User: The target is an HTH DtxR-type domain-containing protein from Bacillota, possibly just one domain of it: MKQKKTVEDYLKAIYTISKRKKVHGADIAAELKVSRPTVSVALRVLSEEGYLFLDDKTREVHLTDRGNEIAEEICERHDTVRKLLVGLGVDEETASADACEIEHLISAESYEAFKALIRSKK

The starting design is a 63-residue minibinder: NIYRRLFYFEKIKELIEEASKGSGEKSREAFRLFDEFLERVERGDVDDDDFEEAYYEIKRVLA

Computed backbone of the complex, before any changes:
Amino acid sequence: MKQKKTVEDYLKAIYTISKRKKVHGADIAAELKVSRPTVSVALRVLSEEGYLFLDDKTREVHLTDRGNEIAEEICERHDTVRKLLVGLGVDEETASADACEIEHLISAESYEAFKALIRSKK
Amino acid sequence: NIYRRLFYFEKIKELIEEASKGSGEKSREAFRLFDEFLERVERGDVDDDDFEEAYYEIKRVLA
């Protein structure tokens, strides 16, 4: 469970940063507030498992298709949970913070129910 | 297995954090082993068993 969150947090961070700049280990370390050695280990492990690769010359981090699929799913879960909480009257800042935790914990079945609920209330 | 490697790496970091509160020979050896392990990881010279073995080696030194 904790390690699943760690994997998903890295992939989500890489995905998010890539929208605005080329991604390097330093960017990830700043985003996740972890040490550079921690990032280096995580990137090596994630690369070996097929979630990302590093450019040989630039050390730029790129998600594989598999890594992108996971990152997109987590981002979608985040947005869905945040919108649900805001719609229920939760403050935006609180909803975003809670979404960041819930997005990793929620089962696929429960998540689908949340999505169905949001669609039916439009 | 990515989860097993990350699990043992977190445990290694916990040992190193505790060792940083000390200043003896055991702490210095633990830091040396940790630095060597990080170099191996950077080179891609480790597998699942190496993460676990590094944890127990550092734990033993600090015992």
């Amino acid at each position: 469970m904790k390690q699943k969150k760690t994997v998903e947090d890295y992939l989500k961070a890489i995905y998010t940063i890539s929208k605005r700049k080329k991604v390097h280990g330093a960017d990830i370390a700043a985003e996740l507030k972890v040490s550079r050695p921690t990032v280096s280990v995580a990137l090596r492990v994630l690369s070996e498992e097929g979630y990302l690769f590093l450019d040989d010359k630039t050390r730029e981090v790129h998600l594989t298709d598999r890594g992108n699929e996971i990152a997109e799913e987590i981002c979608e879960r985040h947005d869905t949970v945040r919108k649900l909480l805001v719609g229920l009257g939760v403050d935006e800042e609180t909803a975003s913070a809670d979404a960041c935790e819930i997005e990793h914990l929620i089962s696929a079945e429960s998540y689908e129910a949340f999505k169905a609920l949001i669609r039916s209330k439009k | 297995n990515i989860y097993r490697r990350l699990f043992y790496f977190e445990k290694i970091k916990e040992l190193i954090e505790e060792a940083s509160k000390g200043s003896g020979e055991k702490s210095r050896e633990a830091f040396r082993l940790f630095d060597e392990f990080l170099e191996r990881v950077e080179r891609g010279d480790v597998d699942d068993d190496d993460f676990e073995e590094a944890y127990y080696e550092i734990k033993r030194v600090l015992a």

Where do they meet?

Reply: The binder's three helices cover a mostly helical site. Target V7, V41, V45 and L46 offer nonpolar surface, alongside polar Q3, T38 and R44 and acidic E48 and E49. All structures and binding outcomes here are computed, with nothing measured.

User: The first step pairs F9V with F51Y. Binder F9 rests on target T38 and V41, and binder F51 on target V41 and V45. What is the expected outcome?

Reply: Probably diminished binding, with no reliable pose. Less bulk or an added hydroxyl could disturb the packing over these valines, but the pair doesn't show which.

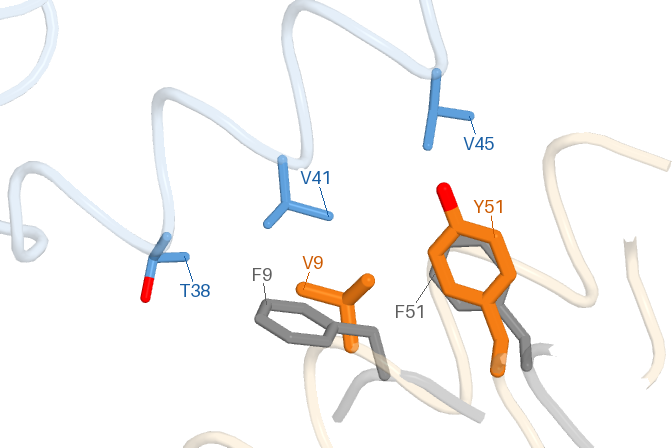
F9V and F51Y by target T38, V41 and V45, with old side chains gray, new ones orange and target residues blue. Throughout, dashed lines are the polar contacts of just the one model drawn; the discussion ignores those that don't recur across predictions.

User: Binder L38, in helix 2, lies against target P37. Is L38G worth it?

Reply: Probably not; binding is predicted to fall, and the placement becomes uncertain. Glycine has no side chain to cover the proline and may also loosen the helix.

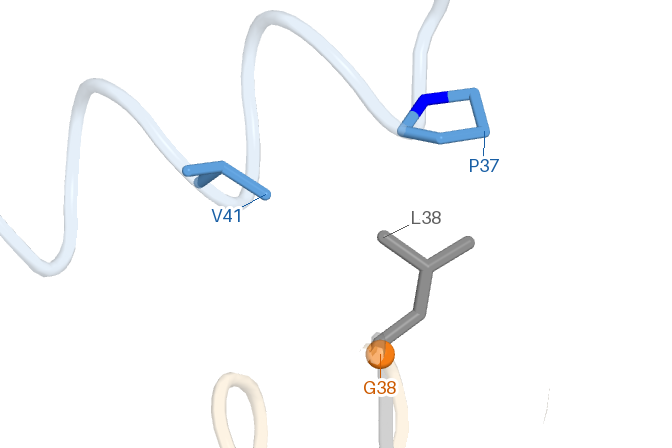
L38G, overlaid on the earlier pose, with target P37 and V41.

User: Binder K13, in helix 1, hydrogen-bonds to target T38. Does K13E give better affinity than the working design has?

Reply: No, poorer predicted affinity, without a dependable pose. Glutamate reverses the charge and cannot donate that bond, either of which might matter.

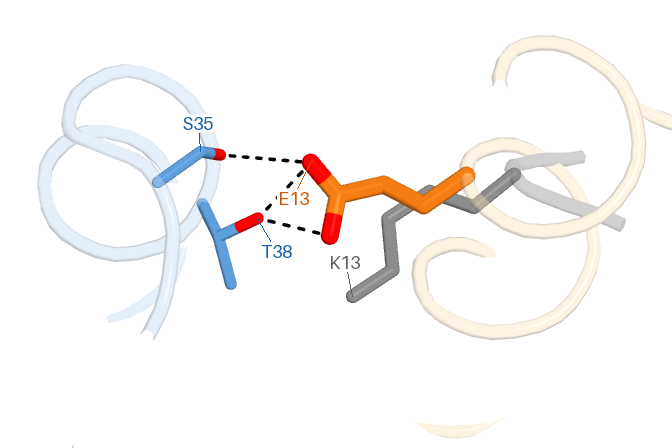
K13E near target S35 and T38.

User: Binder I2 touches target V7, V45, L46, E49 and Y51; binder Y3 touches target Q3, K4 and V7; binder V41 meets target V41 and R44. I2K, Y3M and V41Y together: good idea or bad?

Reply: Bad idea; modelled binding drops and no clear arrangement emerges. A charge on nonpolar surface, a lost ring and extra bulk are all possible causes.

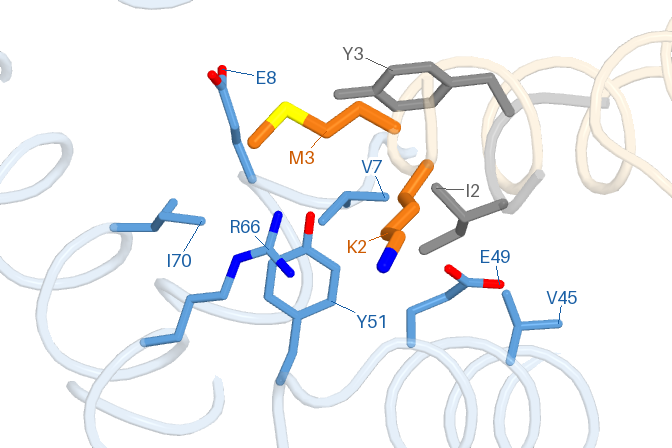
I2K and Y3M, with target residues including V7, V45, E49 and Y51.

User: Binder R5 lies on target V45 and forms salt bridges with target E48 and E49. Is R5Y neutral?

Reply: No, it is predicted to be detrimental, leaving the pose in doubt. Tyrosine presumably cannot replace a positive charge beside two glutamates.

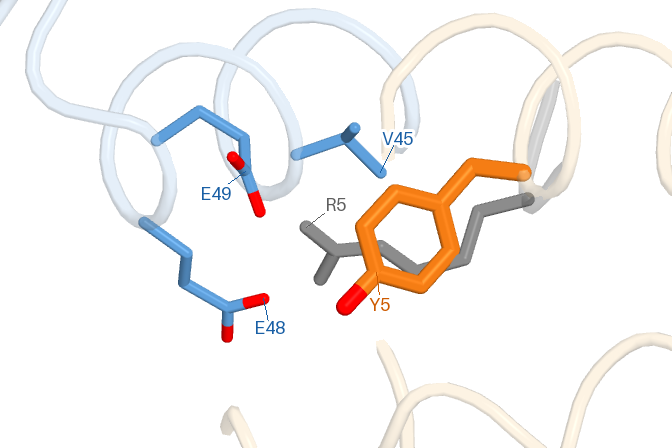
R5Y, overlaid on the earlier pose, with target V45, E48 and E49.

User: What is expected of F51Y alone, where helix 3 covers target V41 and V45?

Reply: Probably weaker binding, with no trustworthy pose. The only addition is a hydroxyl, which likely sits poorly against nonpolar valines. This replacement could account for the first step's result, so F9V remains unjudged.

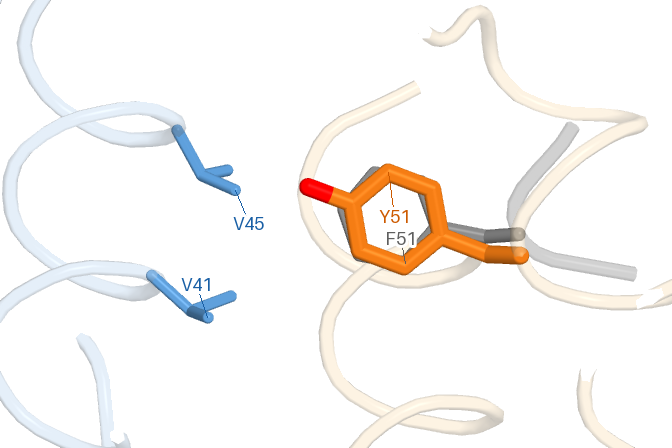
F51Y against target V41 and V45.

User: Binder L6, in helix 1, contacts target Q3 and V45. Is L6F worth making?

Reply: Probably, yes. A gain in binding is predicted, and F6 joins the working design. The ring keeps both contacts and adds target T6, V7, A42 and L46, although binder R5 loses its bridge to target E49. It seems to fill a hollow that leucine leaves partly empty.

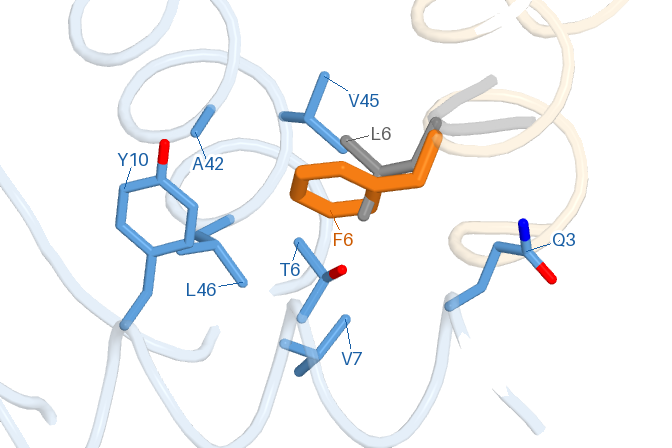
L6F among target Q3, T6, V7, Y10, A42, V45 and L46.

User: Binder R5 now touches target V45 and bridges to E48, while binder F34 has no steady target contact. Do R5K and F34Y improve affinity?

Reply: Yes, predicted affinity is better, and both are kept. Binder K5 stays on target V45 and pairs with both E48 and E49. Binder Y34 still makes no lasting contact, and binder I2 leaves target L46. The regained bridge may help, but neither replacement is tested alone.

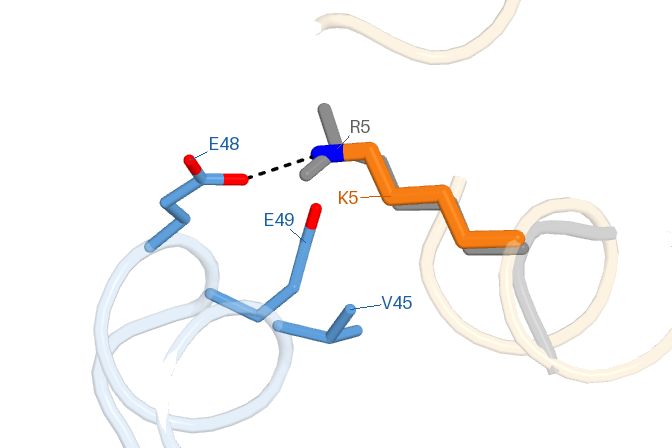
R5K beside target V45, E48 and E49.

User: Binder N1 grazes target E49, and binder I2 lies on target V7, V45, E49 and Y51. Binder E42 hydrogen-bonds to target S40 and the R44 region of the site, with salt bridges to R44 and R59. Are N1D, I2V and E42R a good idea?

Reply: Neither good nor bad. Computed binding holds about steady, so the working design stands. Binder D1 still grazes target E49, binder V2 keeps only target E49 and Y51, and binder R42 retains just a backbone hydrogen bond with target R44. The contacts don't explain why these losses cost so little.

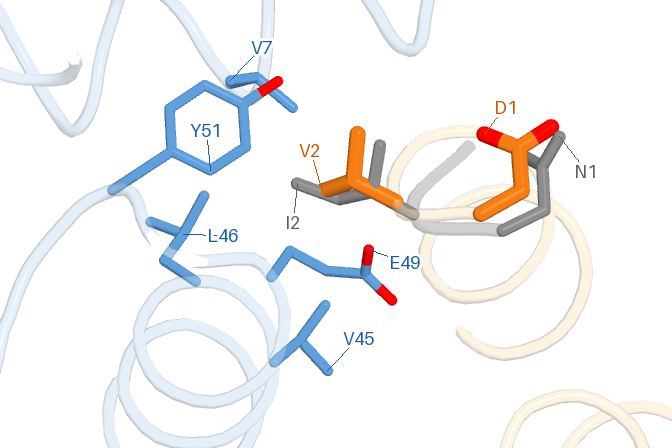
I2V and N1D near target V7, V45, L46, E49 and Y51.

User: Binder D48, in helix 3, has no steady contact with the target. Is D48A neutral?

Reply: No, it is predicted to be beneficial, and it is carried forward. Alanine makes no steady contact either, so the interface offers no explanation. Its preference for helices, or the removal of a negative charge, might contribute.

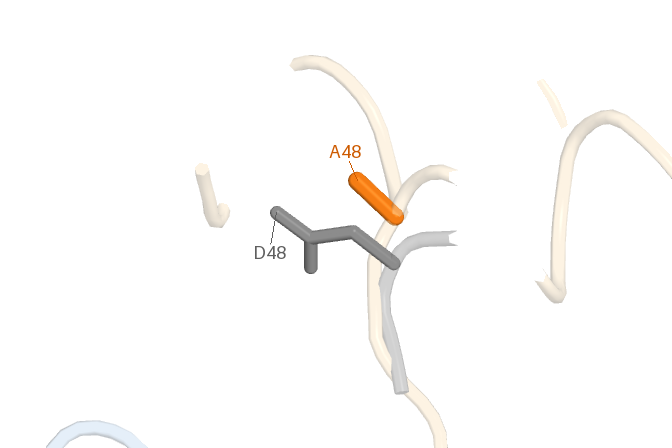
D48A, with no target residue close enough to draw.

User: What is the expected effect of F9M, where the binder's ring covers target T38 and V41?

Reply: Probably diminished binding. Methionine keeps both contacts and adds target A42, while binder F6 reaches target Y10 and binder L38 meets target P37. However, binder K5, K13 and E42 lose their polar links to target E49, T38 and S40, respectively. The flexible side chain may seat the helix differently; extra contacts do not guarantee a gain.

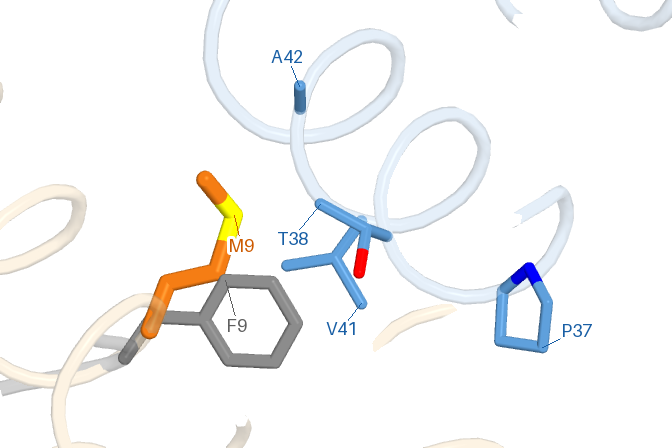
F9M by target P37, T38, V41 and A42.

User: Binder F7 touches target Q3, and binder E29 has no regular partner on the target. Are F7Y and E29R worth it?

Reply: Not for binding; little change is expected, and neither is kept. Binder Y7 still touches target Q3, binder R29 finds no partner, and binder Y3 loses target M1. A hydroxyl may be easier to accommodate beside glutamine than beside valines.

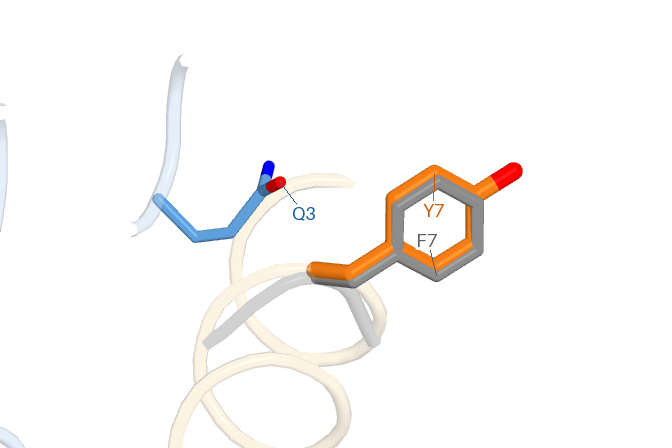
F7Y next to target Q3.

User: Binder F9 still covers target T38 and V41, and binder loop residues D45 and V46 only brush target E48. Do F9I, D45E and V46I give better affinity?

Reply: Yes, better modelled affinity, and all three enter the working design. Binder I9 touches only target V41, binder E45 has no steady contact, and binder I46 settles against target E48. Binder F6, Y34 and F37 gain target Y10, P37 and V41, respectively. Meanwhile binder I2 leaves target V45, and binder K5 and K13 lose their links to target E48 and T38. Closer packing may outweigh those losses, though no single replacement can take the credit.

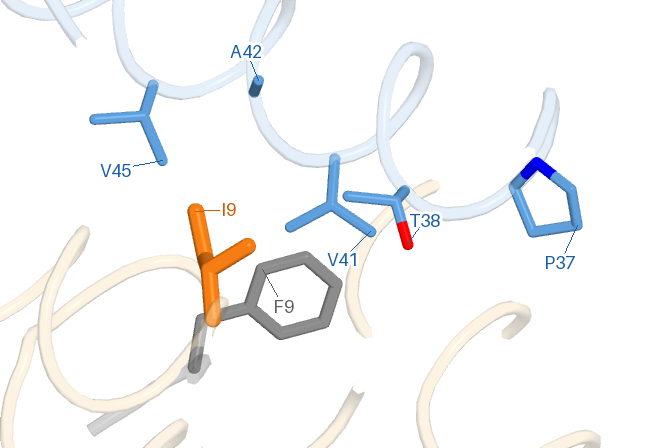
F9I near target P37, T38, V41, A42 and V45.

User: Binder F6 now contacts target Q3, T6, V7, Y10, A42, V45 and L46, while binder R43 has no steady contact. F6L with R43N: good idea or bad?

Reply: Bad idea; predicted binding drops sharply and the pose becomes unreliable. Losing the ring is the likelier cause, given the earlier gain from L6F, but R43N may share the blame.

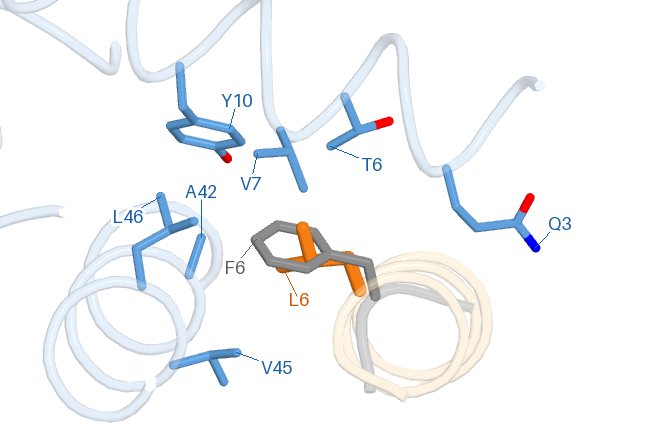
F6L among target Q3, T6, V7, Y10, A42, V45 and L46.

User: Binder K5 rests on target V45 and bridges to E49. Is K5L neutral?

Reply: No, it is predicted to be strongly detrimental, with no convincing pose. Leucine could cover the valine but cannot pair with glutamate. Together with R5Y, this suggests that the position needs a positive charge.

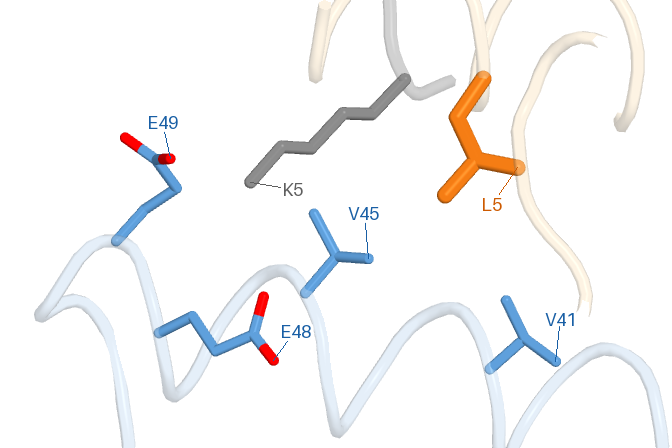
K5L beside target V41, V45, E48 and E49.

User: Binder E17, in helix 1, makes no lasting target contact. What is expected of E17A?

Reply: Probably unchanged binding, so the working design stays. Alanine also makes no lasting contact, as would be expected for a position outside the interface.

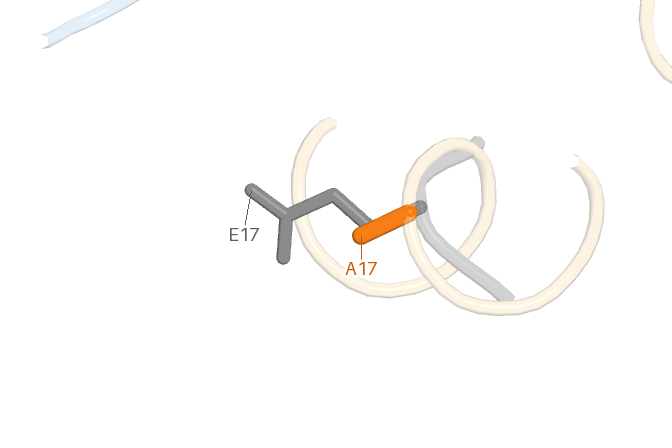
E17A, with no target residue within drawing range.

User: Which design is best overall?

Reply: The one carrying R5K, L6F, F9I, F34Y, D45E, V46I and D48A. It is predicted to bind far better than the start, with a confidently modelled interface.

Its sequence is: NIYRKFFYIEKIKELIEEASKGSGEKSREAFRLYDEFLERVERGEIDADDFEEAYYEIKRVLA

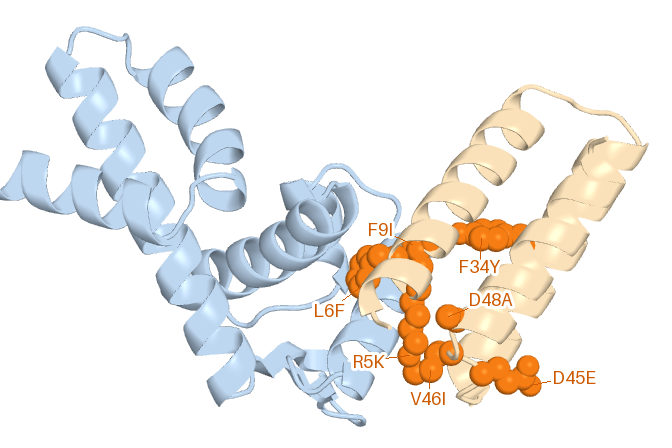
The final complex, with the target pale blue, the binder pale orange and side chains that differ from the start as orange spheres.

User: What does this target want from a binder?

Reply: The predictions favor a nonpolar core with a well-placed charge beside it. Binder position 6 suits phenylalanine, reaching from target V7 and Y10 across to A42, V45 and L46. Position 5 suits lysine or arginine facing the target's E48 and E49. Binder F51 covers target V41 and V45, and binder L38 covers target P37. Isoleucine fits binder positions 9 and 46, though that evidence comes from a combined step. Binder I2, Y3, Y34, F37 and V41 extend the packing, with their individual value untested.

The predictions disfavor uncharged replacements at binder position 5, leucine in place of the ring at 6, methionine at 9, glutamate at 13, glycine at 38 and tyrosine at 51.